# Mutating a nanobody against Taupapillomavirus 1 protein E6

The target was protein E6 from Taupapillomavirus 1: MAKPMRIRSLCEETGSTASSILISCIFCLKLLTEEEKLLFDRKFLSLVWRGDSPFGICERCCWQRAQLDCILNRDCCLEADGVQALFQRPLCSLIVRCMCCLRPLSLEEKNWCAATGQTFMLVRRHWRSTCPTCLASL

The starting nanobody (VHH), numbered sequentially along the chain: QVQLVESGGGLVQPGGSLRLSCAASGFTFEKYDMNWYRQVPGQGLEWVTSIDKDGEIFYADSVKGRFTVSRDNPKSTVSLQMNSLKPEDTGVYYCMAINQFNILDKHWGQGTQVTVSS

Co-folded model of the target and the binder:
């Protein structure tokens, strides 16, 4: 049987809740809080299985590792007009994640990035920009 | 000295309405993008809406169609009309001013509590 990739699916299989299930961060080994477990699924991130043990990522490690990934694996940086012209795709068709928290950006957030001149970065063939929530923290 | 002061928060039943206001002083208001954020219990800080220096408006998906942001540059105020309120909208609402040409140039208000419960 395939191991679940989402925390919600694992809870359903085991009869657990987000508050009761224990998920460790794969990087720091700290237990995820209930909020972190819910956010993990909302970001469409996938559990990593080591044997029978599931691992996710906490928000602190997510922030640190996402920024490191952008530094080490950046292919290019463009403004929205450049992305659309060079790759012949409108913003509404692009999947863009936040370069800081990895949350997928909504269409409104992508349009906000374009209007405010935020950079769109290509990292490992996937688009990144800065969401308004993470921009507030910088 | 820069100051942002939010007002208009309170307790309201689901489906109700509130209007938040943010009064600004100590900076050139019309050169800043104005933003609303909320701190939701157990979920951290969440972006709600922005109205940039040119008046262009952006909403988070969770509030689009229910919330309306506006700004009044002569009065140095930004307002947030919140309709069809849900328990999920409960939180402390913060006004934030940012200079898009220097993202470290941010100013926060103290917040105003909004509680939606029956």
């Amino acid at each position: 049987m395939a191991k679940p990739m989402r925390i919600r699916s694992l809870c359903e299989e085991t009869g657990s809740t987000a508050s009761s299930i224990l998920i460790s961060c794969i990087f720091c080994l700290k237990l995820l809080t209930e909020e972190e477990k819910l956010l993990f699924d909302r970001k469409f991130l996938s559990l990593v299985w080591r044997g029978d043990s599931p691992f996710g990522i906490c928000e602190r490690c997510c922030w640190q590792r996402a920024q490191l990934d952008c530094i080490l694996n950046r292919d290019c940086c463009l403004e929205a007009d450049g992305v659309q012209a060079l790759f012949q795709r409108p913003l509404c068709s692009l999947i863009v994640r936040c370069m800081c928290c990895l949350r997928p950006l909504s269409l409104e957030e992508k349009n906000w990035c374009a209007a405010t001149g935020q950079t769109f970065m290509l990292v490992r063939r996937h688009w990144r920009s800065t969401c308004p929530t993470c921009l507030a923290s910088l | 000295q820069v100051q942002l002061v939010e007002s208009g928060g309170g307790l309201v039943q689901p489906g109700g309405s509130l209007r938040l206001s943010c009064a600004a002083s100590g900076f050139t208001f019309e050169k800043y993008d104005m933003n609303w954020y909320r701190q939701v219990p157990g979920q951290g800080l969440e972006w709600v809406t922005s109205i940039d220096k040119d008046g262009e408006i952006f909403y988070a998906d969770s509030v689009k169609g229910r919330f309306t942001v506006s700004r009044d540059n002569p009065k140095s105020t930004v307002s947030l009309q919140m309709n069809s309120l849900k328990p999920e909208d409960t939180g402390v609402y913060y006004c934030m001013a940012i200079n898009q040409f220097n993202i470290l140039d941010k100013h926060w208000g103290q917040g105003t509590q909004v509680t939606v419960s029956s």

All structures and changes in binding described here were computed predictions, not measurements.

## Round 1: I103M

I103M was predicted to be damaging relative to the starting design, the first incumbent. In the nanobody's CDR3, I103 had packed against the target's L135, but with methionine the complex could not be modelled reliably. Both side chains are hydrophobic, so the compact, branched shape of isoleucine may have mattered. The mutation was dropped.

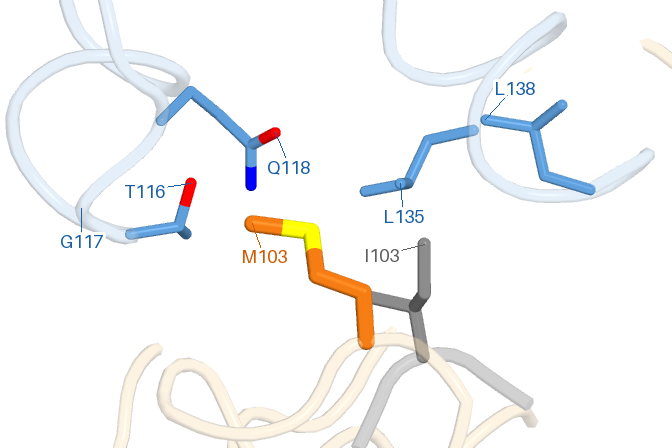
I103M near the target's L135 and L138, with the old side chain in gray, the new one in orange and target residues in blue. The close-ups each come from a single predicted structure, whose polar contacts are dashed; the text counts only contacts that most of the models share.

## Round 2: K106I

The CDR3 mutation K106I was also predicted to be damaging, and lysine stayed. K106 had rested against the target's A136 and hydrogen-bonded to the backbone of its L138. The variant had no dependable binding mode to inspect, but an isoleucine side chain cannot donate a hydrogen bond, which was a plausible cause.

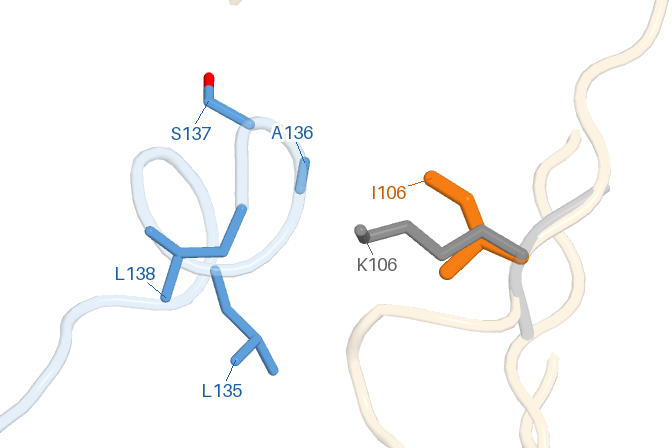
K106I laid onto the earlier design's pose, beside target residues L135, A136 and L138.

## Round 3: D52T

D52T, in CDR2, was predicted to be strongly advantageous and became the incumbent. The aspartate had made no consistent contact with E6, and the threonine only grazed the target's A115 and T116, so the contacts did not explain such a large gain. Removing a negative charge close to these uncharged residues may have helped.

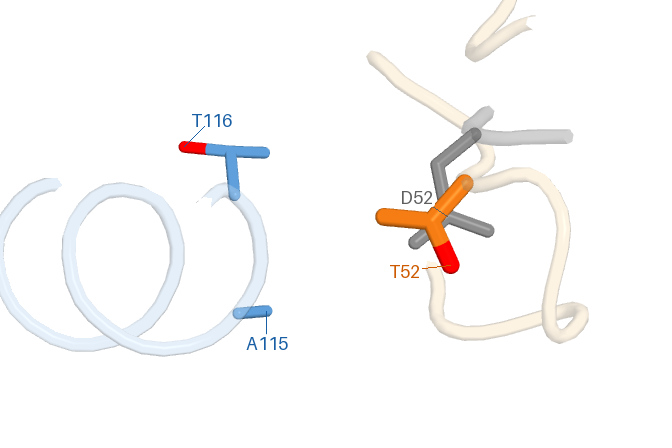
D52T beside the target's A115 and T116.

## Round 4: D33W

In CDR1, D33W was predicted to be tolerated, with no real gain, and was not kept. Tryptophan packed against the target's T116, which aspartate had only brushed. However, the nanobody's Q100 lost its own packing on T116, so the large ring may simply have traded one contact for another.

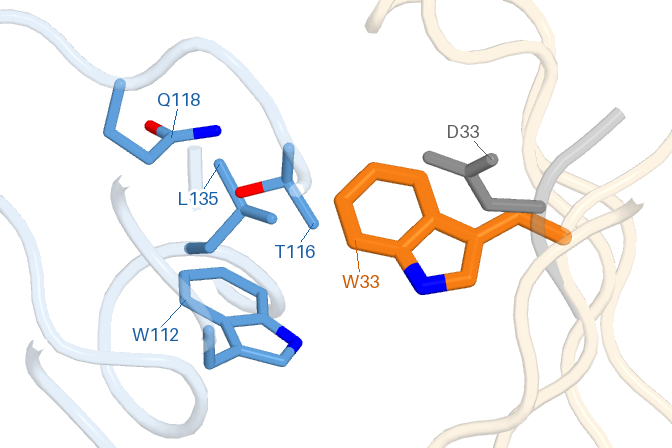
D33W with target residues W112, T116, Q118 and L135.

## Round 5: F58K

The prediction for F58K was severely damaging, and the incumbent stood. F58, in CDR2, had lain against N111, W112 and A115 on a target helix. With lysine, no credible complex emerged. A flexible, charged chain was probably a poor substitute for a flat ring on that largely nonpolar surface.

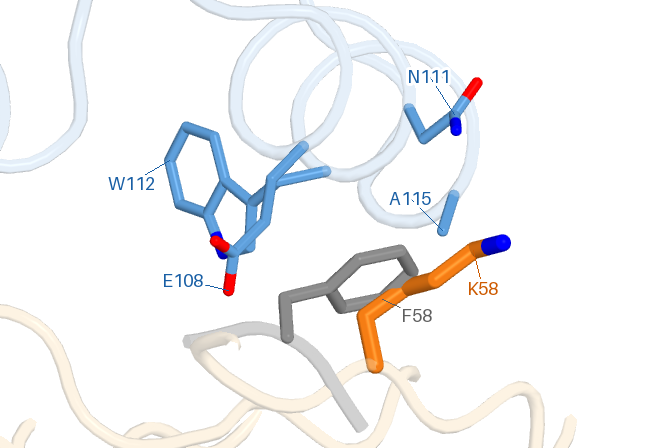
F58K facing the target's E108, N111, W112 and A115.

## Round 6: S50F

S50F was likewise predicted to be highly damaging and was discarded. The small CDR2 serine had hydrogen-bonded to the target's W112, whereas the phenylalanine variant could not be placed on E6 with confidence. The swap removed a hydroxyl and added considerable bulk, and either could have been responsible.

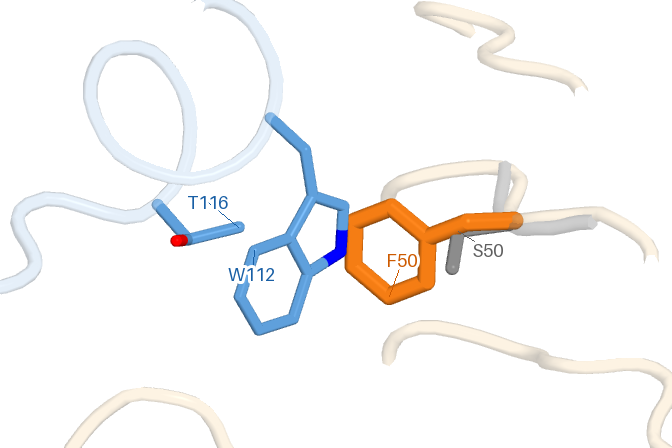
S50F next to the target's W112 and T116.

## Round 7: T52Y

T52Y was predicted to be very damaging, so threonine was retained. T52 had sat just within reach of the target's A115 and T116, and tyrosine left the binding mode uncertain. Both residues are neutral and carry a hydroxyl, which pointed to size as the likely problem. A light contact need not mean there is spare room.

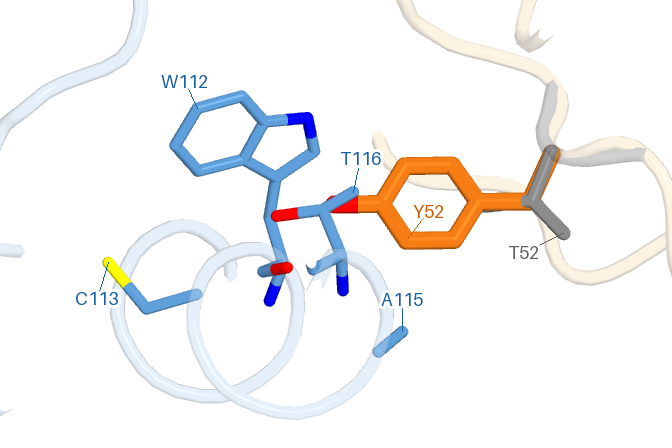
T52Y superimposed on the earlier design's pose, near target residues W112, A115 and T116.

## Round 8: S50L

S50L was predicted to be severely damaging and was rejected. As with phenylalanine, no trustworthy complex was obtained once the serine that bonded to the target's W112 was gone. The two results suggested a need for a small polar residue, although they could not separate crowding from loss of the hydrogen bond.

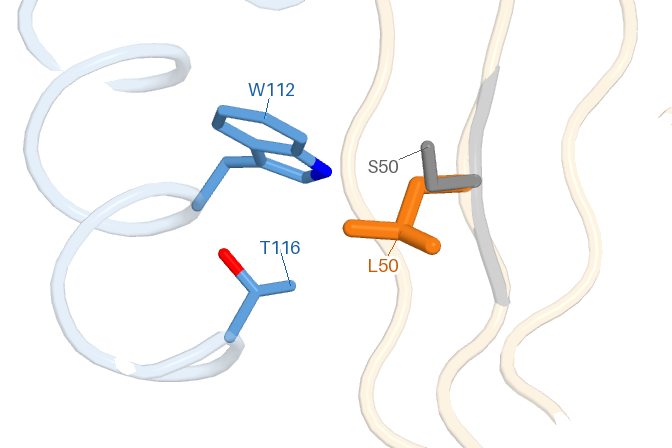
S50L overlaid on the earlier design's pose, with the target's W112 and T116.

## Round 9: K106R

K106R was predicted to be tolerated, but it offered no advantage over lysine and was left out. In the incumbent, K106 hydrogen-bonded to the target backbone at L135 and L138, while arginine did so at L135 and A136. A long, positively charged donor seemed to suit this stretch, with some freedom in which backbone groups it reached.

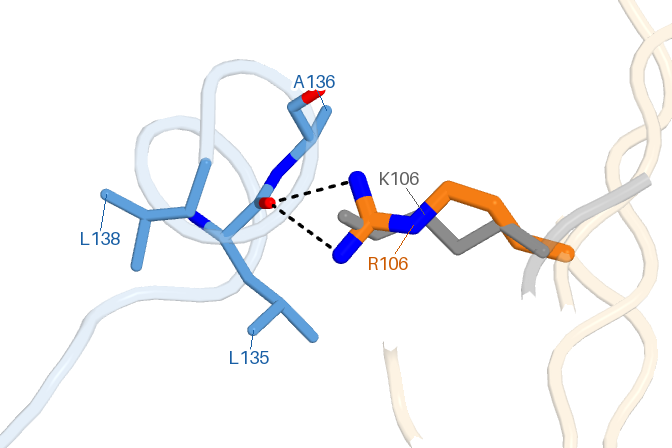
K106R alongside the target's L135, A136 and L138.

## Round 10: Y59N

Y59N, in CDR2, came out as tolerated in the prediction, and the incumbent was unchanged. Tyrosine and asparagine both hydrogen-bonded to the target's E108 through their own backbone. Because that bond did not use the side chain, it could survive a substantial change in residue size and chemistry.

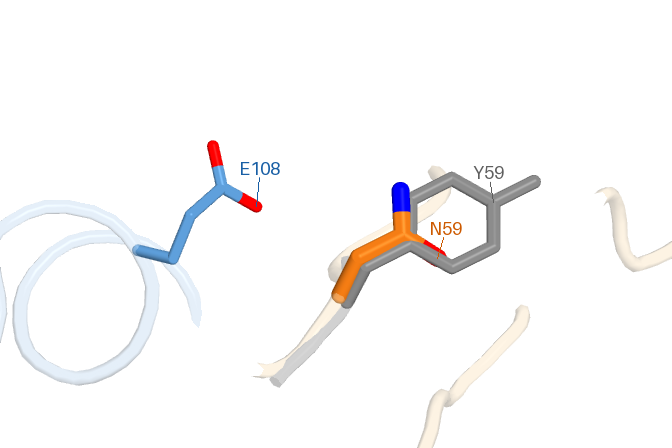
Y59N near the target's E108.

## Round 11: F58Y

Although conservative, F58Y was predicted to be damaging and was not adopted. Tyrosine kept the packing on the target's N111, W112 and A115 and also reached E108, so lost contacts did not account for the result. One possibility was that its hydroxyl became partly shielded from water without finding a good partner.

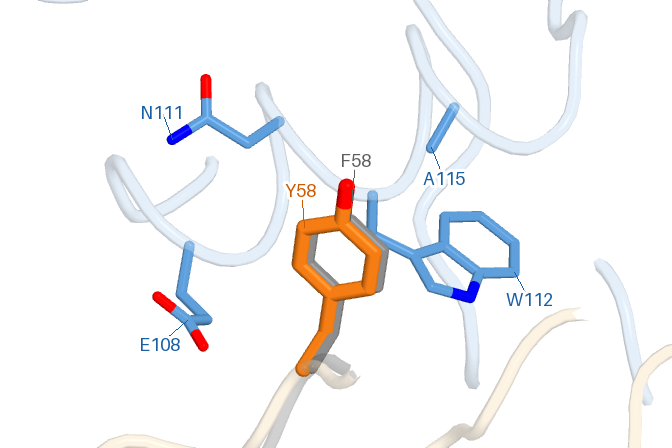
F58Y against target residues E108, N111, W112 and A115.

## Round 12: D33I

D33I was predicted to be advantageous and joined D52T in the incumbent. Isoleucine turned the aspartate's glancing contact with the target's T116 into proper packing. A modest hydrophobic side chain plausibly suited the threonine's methyl group better than a carboxylate did, and unlike tryptophan it cost no contact elsewhere.

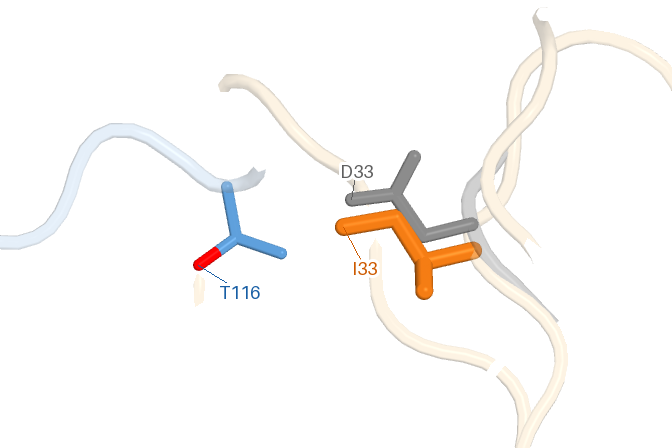
D33I beside the target's T116.

## Round 13: F58L

F58L was predicted to be heavily damaging, and phenylalanine remained. By now F58 covered the target's E108, N111, W112 and A115, of which leucine reached only N111 and W112. The nanobody also lost the packing of its W47 on T133 and its K106 on A136. Hydrophobicity alone appeared insufficient, and the ring may have helped seat the whole interface.

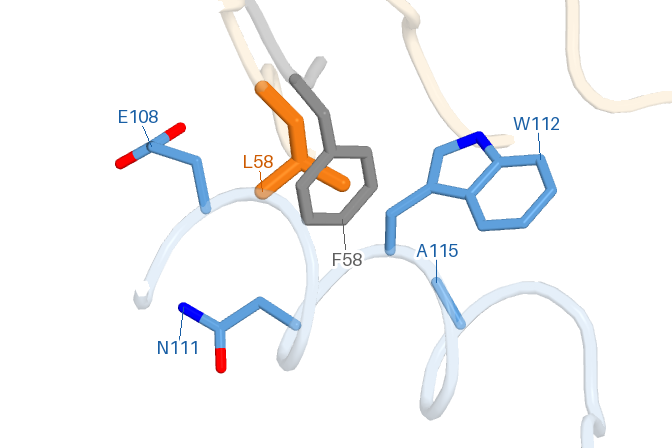
F58L with the target's E108, N111, W112 and A115.

## Round 14: I57P

The CDR2 mutation I57P was predicted to be tolerated and was not carried forward. Isoleucine and proline each made only marginal contact with the target's E108. Even proline's constrained backbone made little difference, suggesting that this position contributed little despite being next to the sensitive F58.

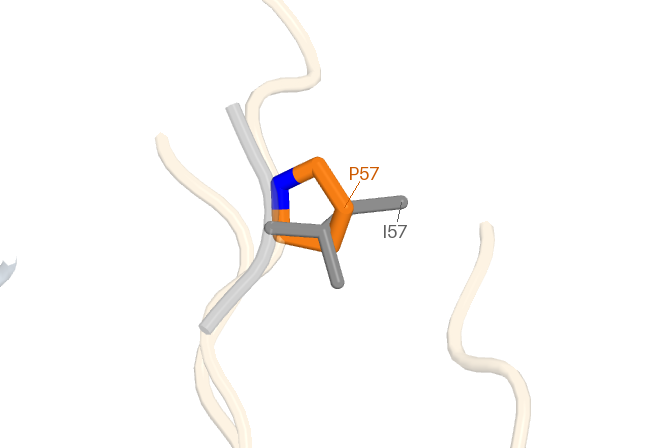
I57P, with no target residue close enough to be drawn.

## Round 15: I33V

Shortening the side chain with I33V was predicted to be tolerated, and isoleucine was kept. Valine only skimmed the target's T116, where isoleucine had packed against it. The similar outcome hinted that the gain in round 12 owed less to close packing than to replacing aspartate with a compact, nonpolar residue.

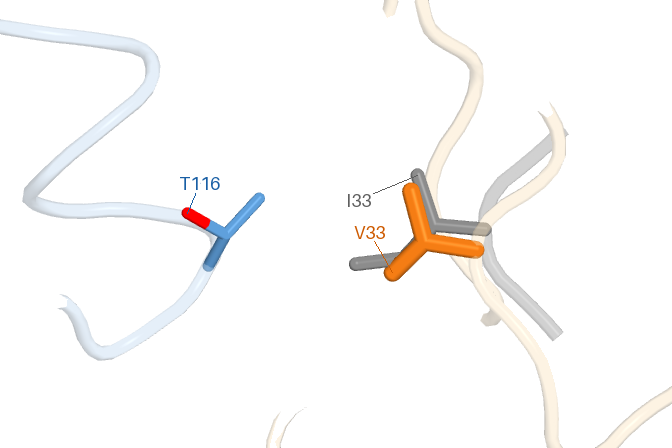
I33V next to the target's T116.

## Round 16: F58V

F58V was predicted to be strongly damaging and was set aside. Of the target residues under the ring, valine kept only W112. The nanobody's W47 lost its packing on T133, and its Y59 lost the backbone bond to E108. Its T52 and E56 gained contact with A115, but its D61 came close to the similarly charged E108. The interface seemed to have shifted unfavorably around the smaller residue.

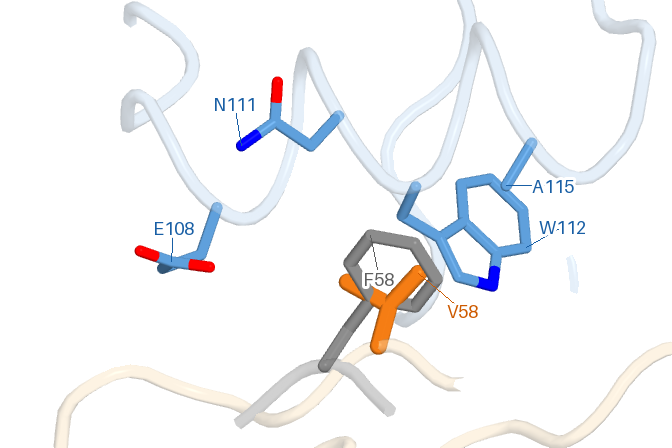
F58V opposite the target's E108, N111, W112 and A115.

## Round 17: Q100K

Q100K, in CDR3, was predicted to be advantageous and entered the incumbent. Glutamine by then made only faint contact with the target's A115 and T116, whereas lysine packed on T116, probably through the hydrocarbon part of its side chain. The gain came even though the nanobody's W47 no longer packed on E109. No salt bridge appeared, so any role for the new charge was unclear.

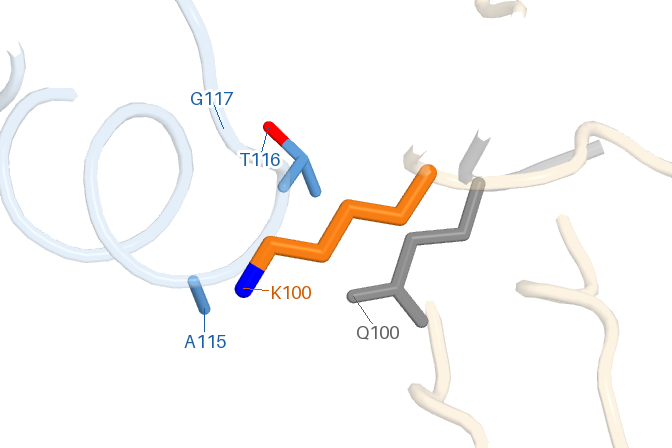
Q100K near target residues A115, T116 and G117.

## Round 18: K106H

K106H was predicted to be damaging, leaving the incumbent in place. Lysine had hydrogen-bonded to the target backbone at L135 and L138 and packed on L135 and A136, while histidine hardly reached any of them. Together with the isoleucine and arginine results, this suggested that the position needed length and probably positive charge.

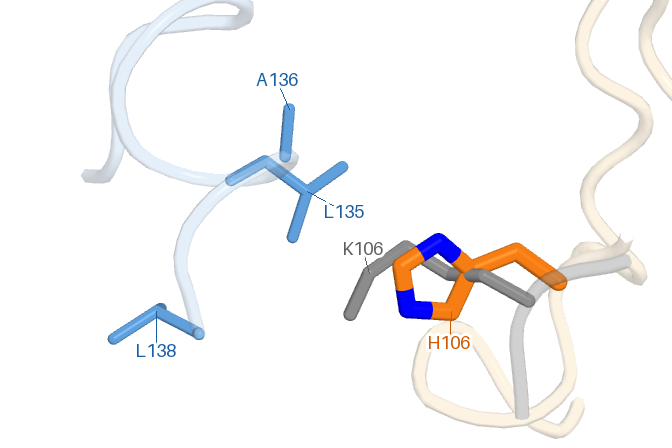
K106H beside the target's L135, A136 and L138.

## The final design

The best design was D33I/D52T/Q100K: QVQLVESGGGLVQPGGSLRLSCAASGFTFEKYIMNWYRQVPGQGLEWVTSITKDGEIFYADSVKGRFTVSRDNPKSTVSLQMNSLKPEDTGVYYCMAINKFNILDKHWGQGTQVTVSS

It was predicted to be strongly advantageous over the starting nanobody, and its interface was modelled with confidence. All three retained mutations lay near the target's T116.

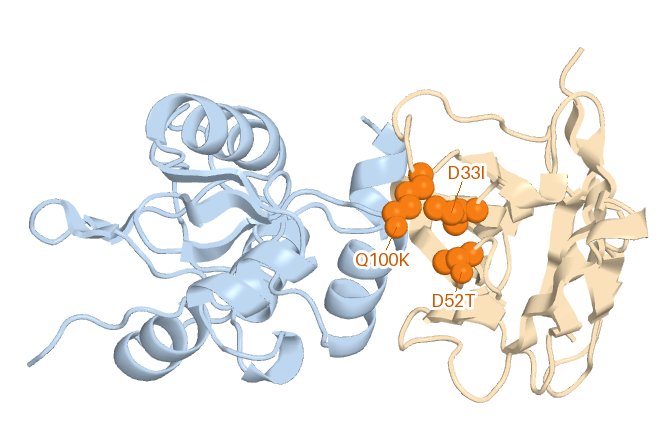
The whole final complex, with the target in pale blue, the nanobody in pale orange and the side chains that differ from the start as orange spheres.

## What this target wants from a binder

On the E6 helix carrying E108 to T116, the predictions favored phenylalanine at nanobody position 58 and serine at 50, both engaging the target's W112. Smaller or charged residues at 58 and bulky hydrophobic ones at 50 were severely damaging, and even tyrosine at 58 was a loss. The target's E108 was held by a salt bridge from the nanobody's K64 and by the backbone of position 59, where the side chain seemed to matter little.

Around the target's A115 and T116, the predictions favored replacing the nanobody's aspartates with compact, uncharged residues: threonine at 52 and isoleucine or valine at 33. Lysine at 100 helped further. Large rings brought no benefit at 33 and a heavy predicted penalty at 52.

Along the target's P132 to L138, the predictions favored isoleucine over methionine at nanobody position 103, and lysine or arginine over isoleucine or histidine at 106, where a long donor could reach the target backbone. The nanobody's framework residues Y37, W47 and W108, along with L104 in CDR3, also packed on this stretch, with Y37 and W47 adding hydrogen bonds. These were never mutated, so the case for keeping them rested on their modelled contacts alone.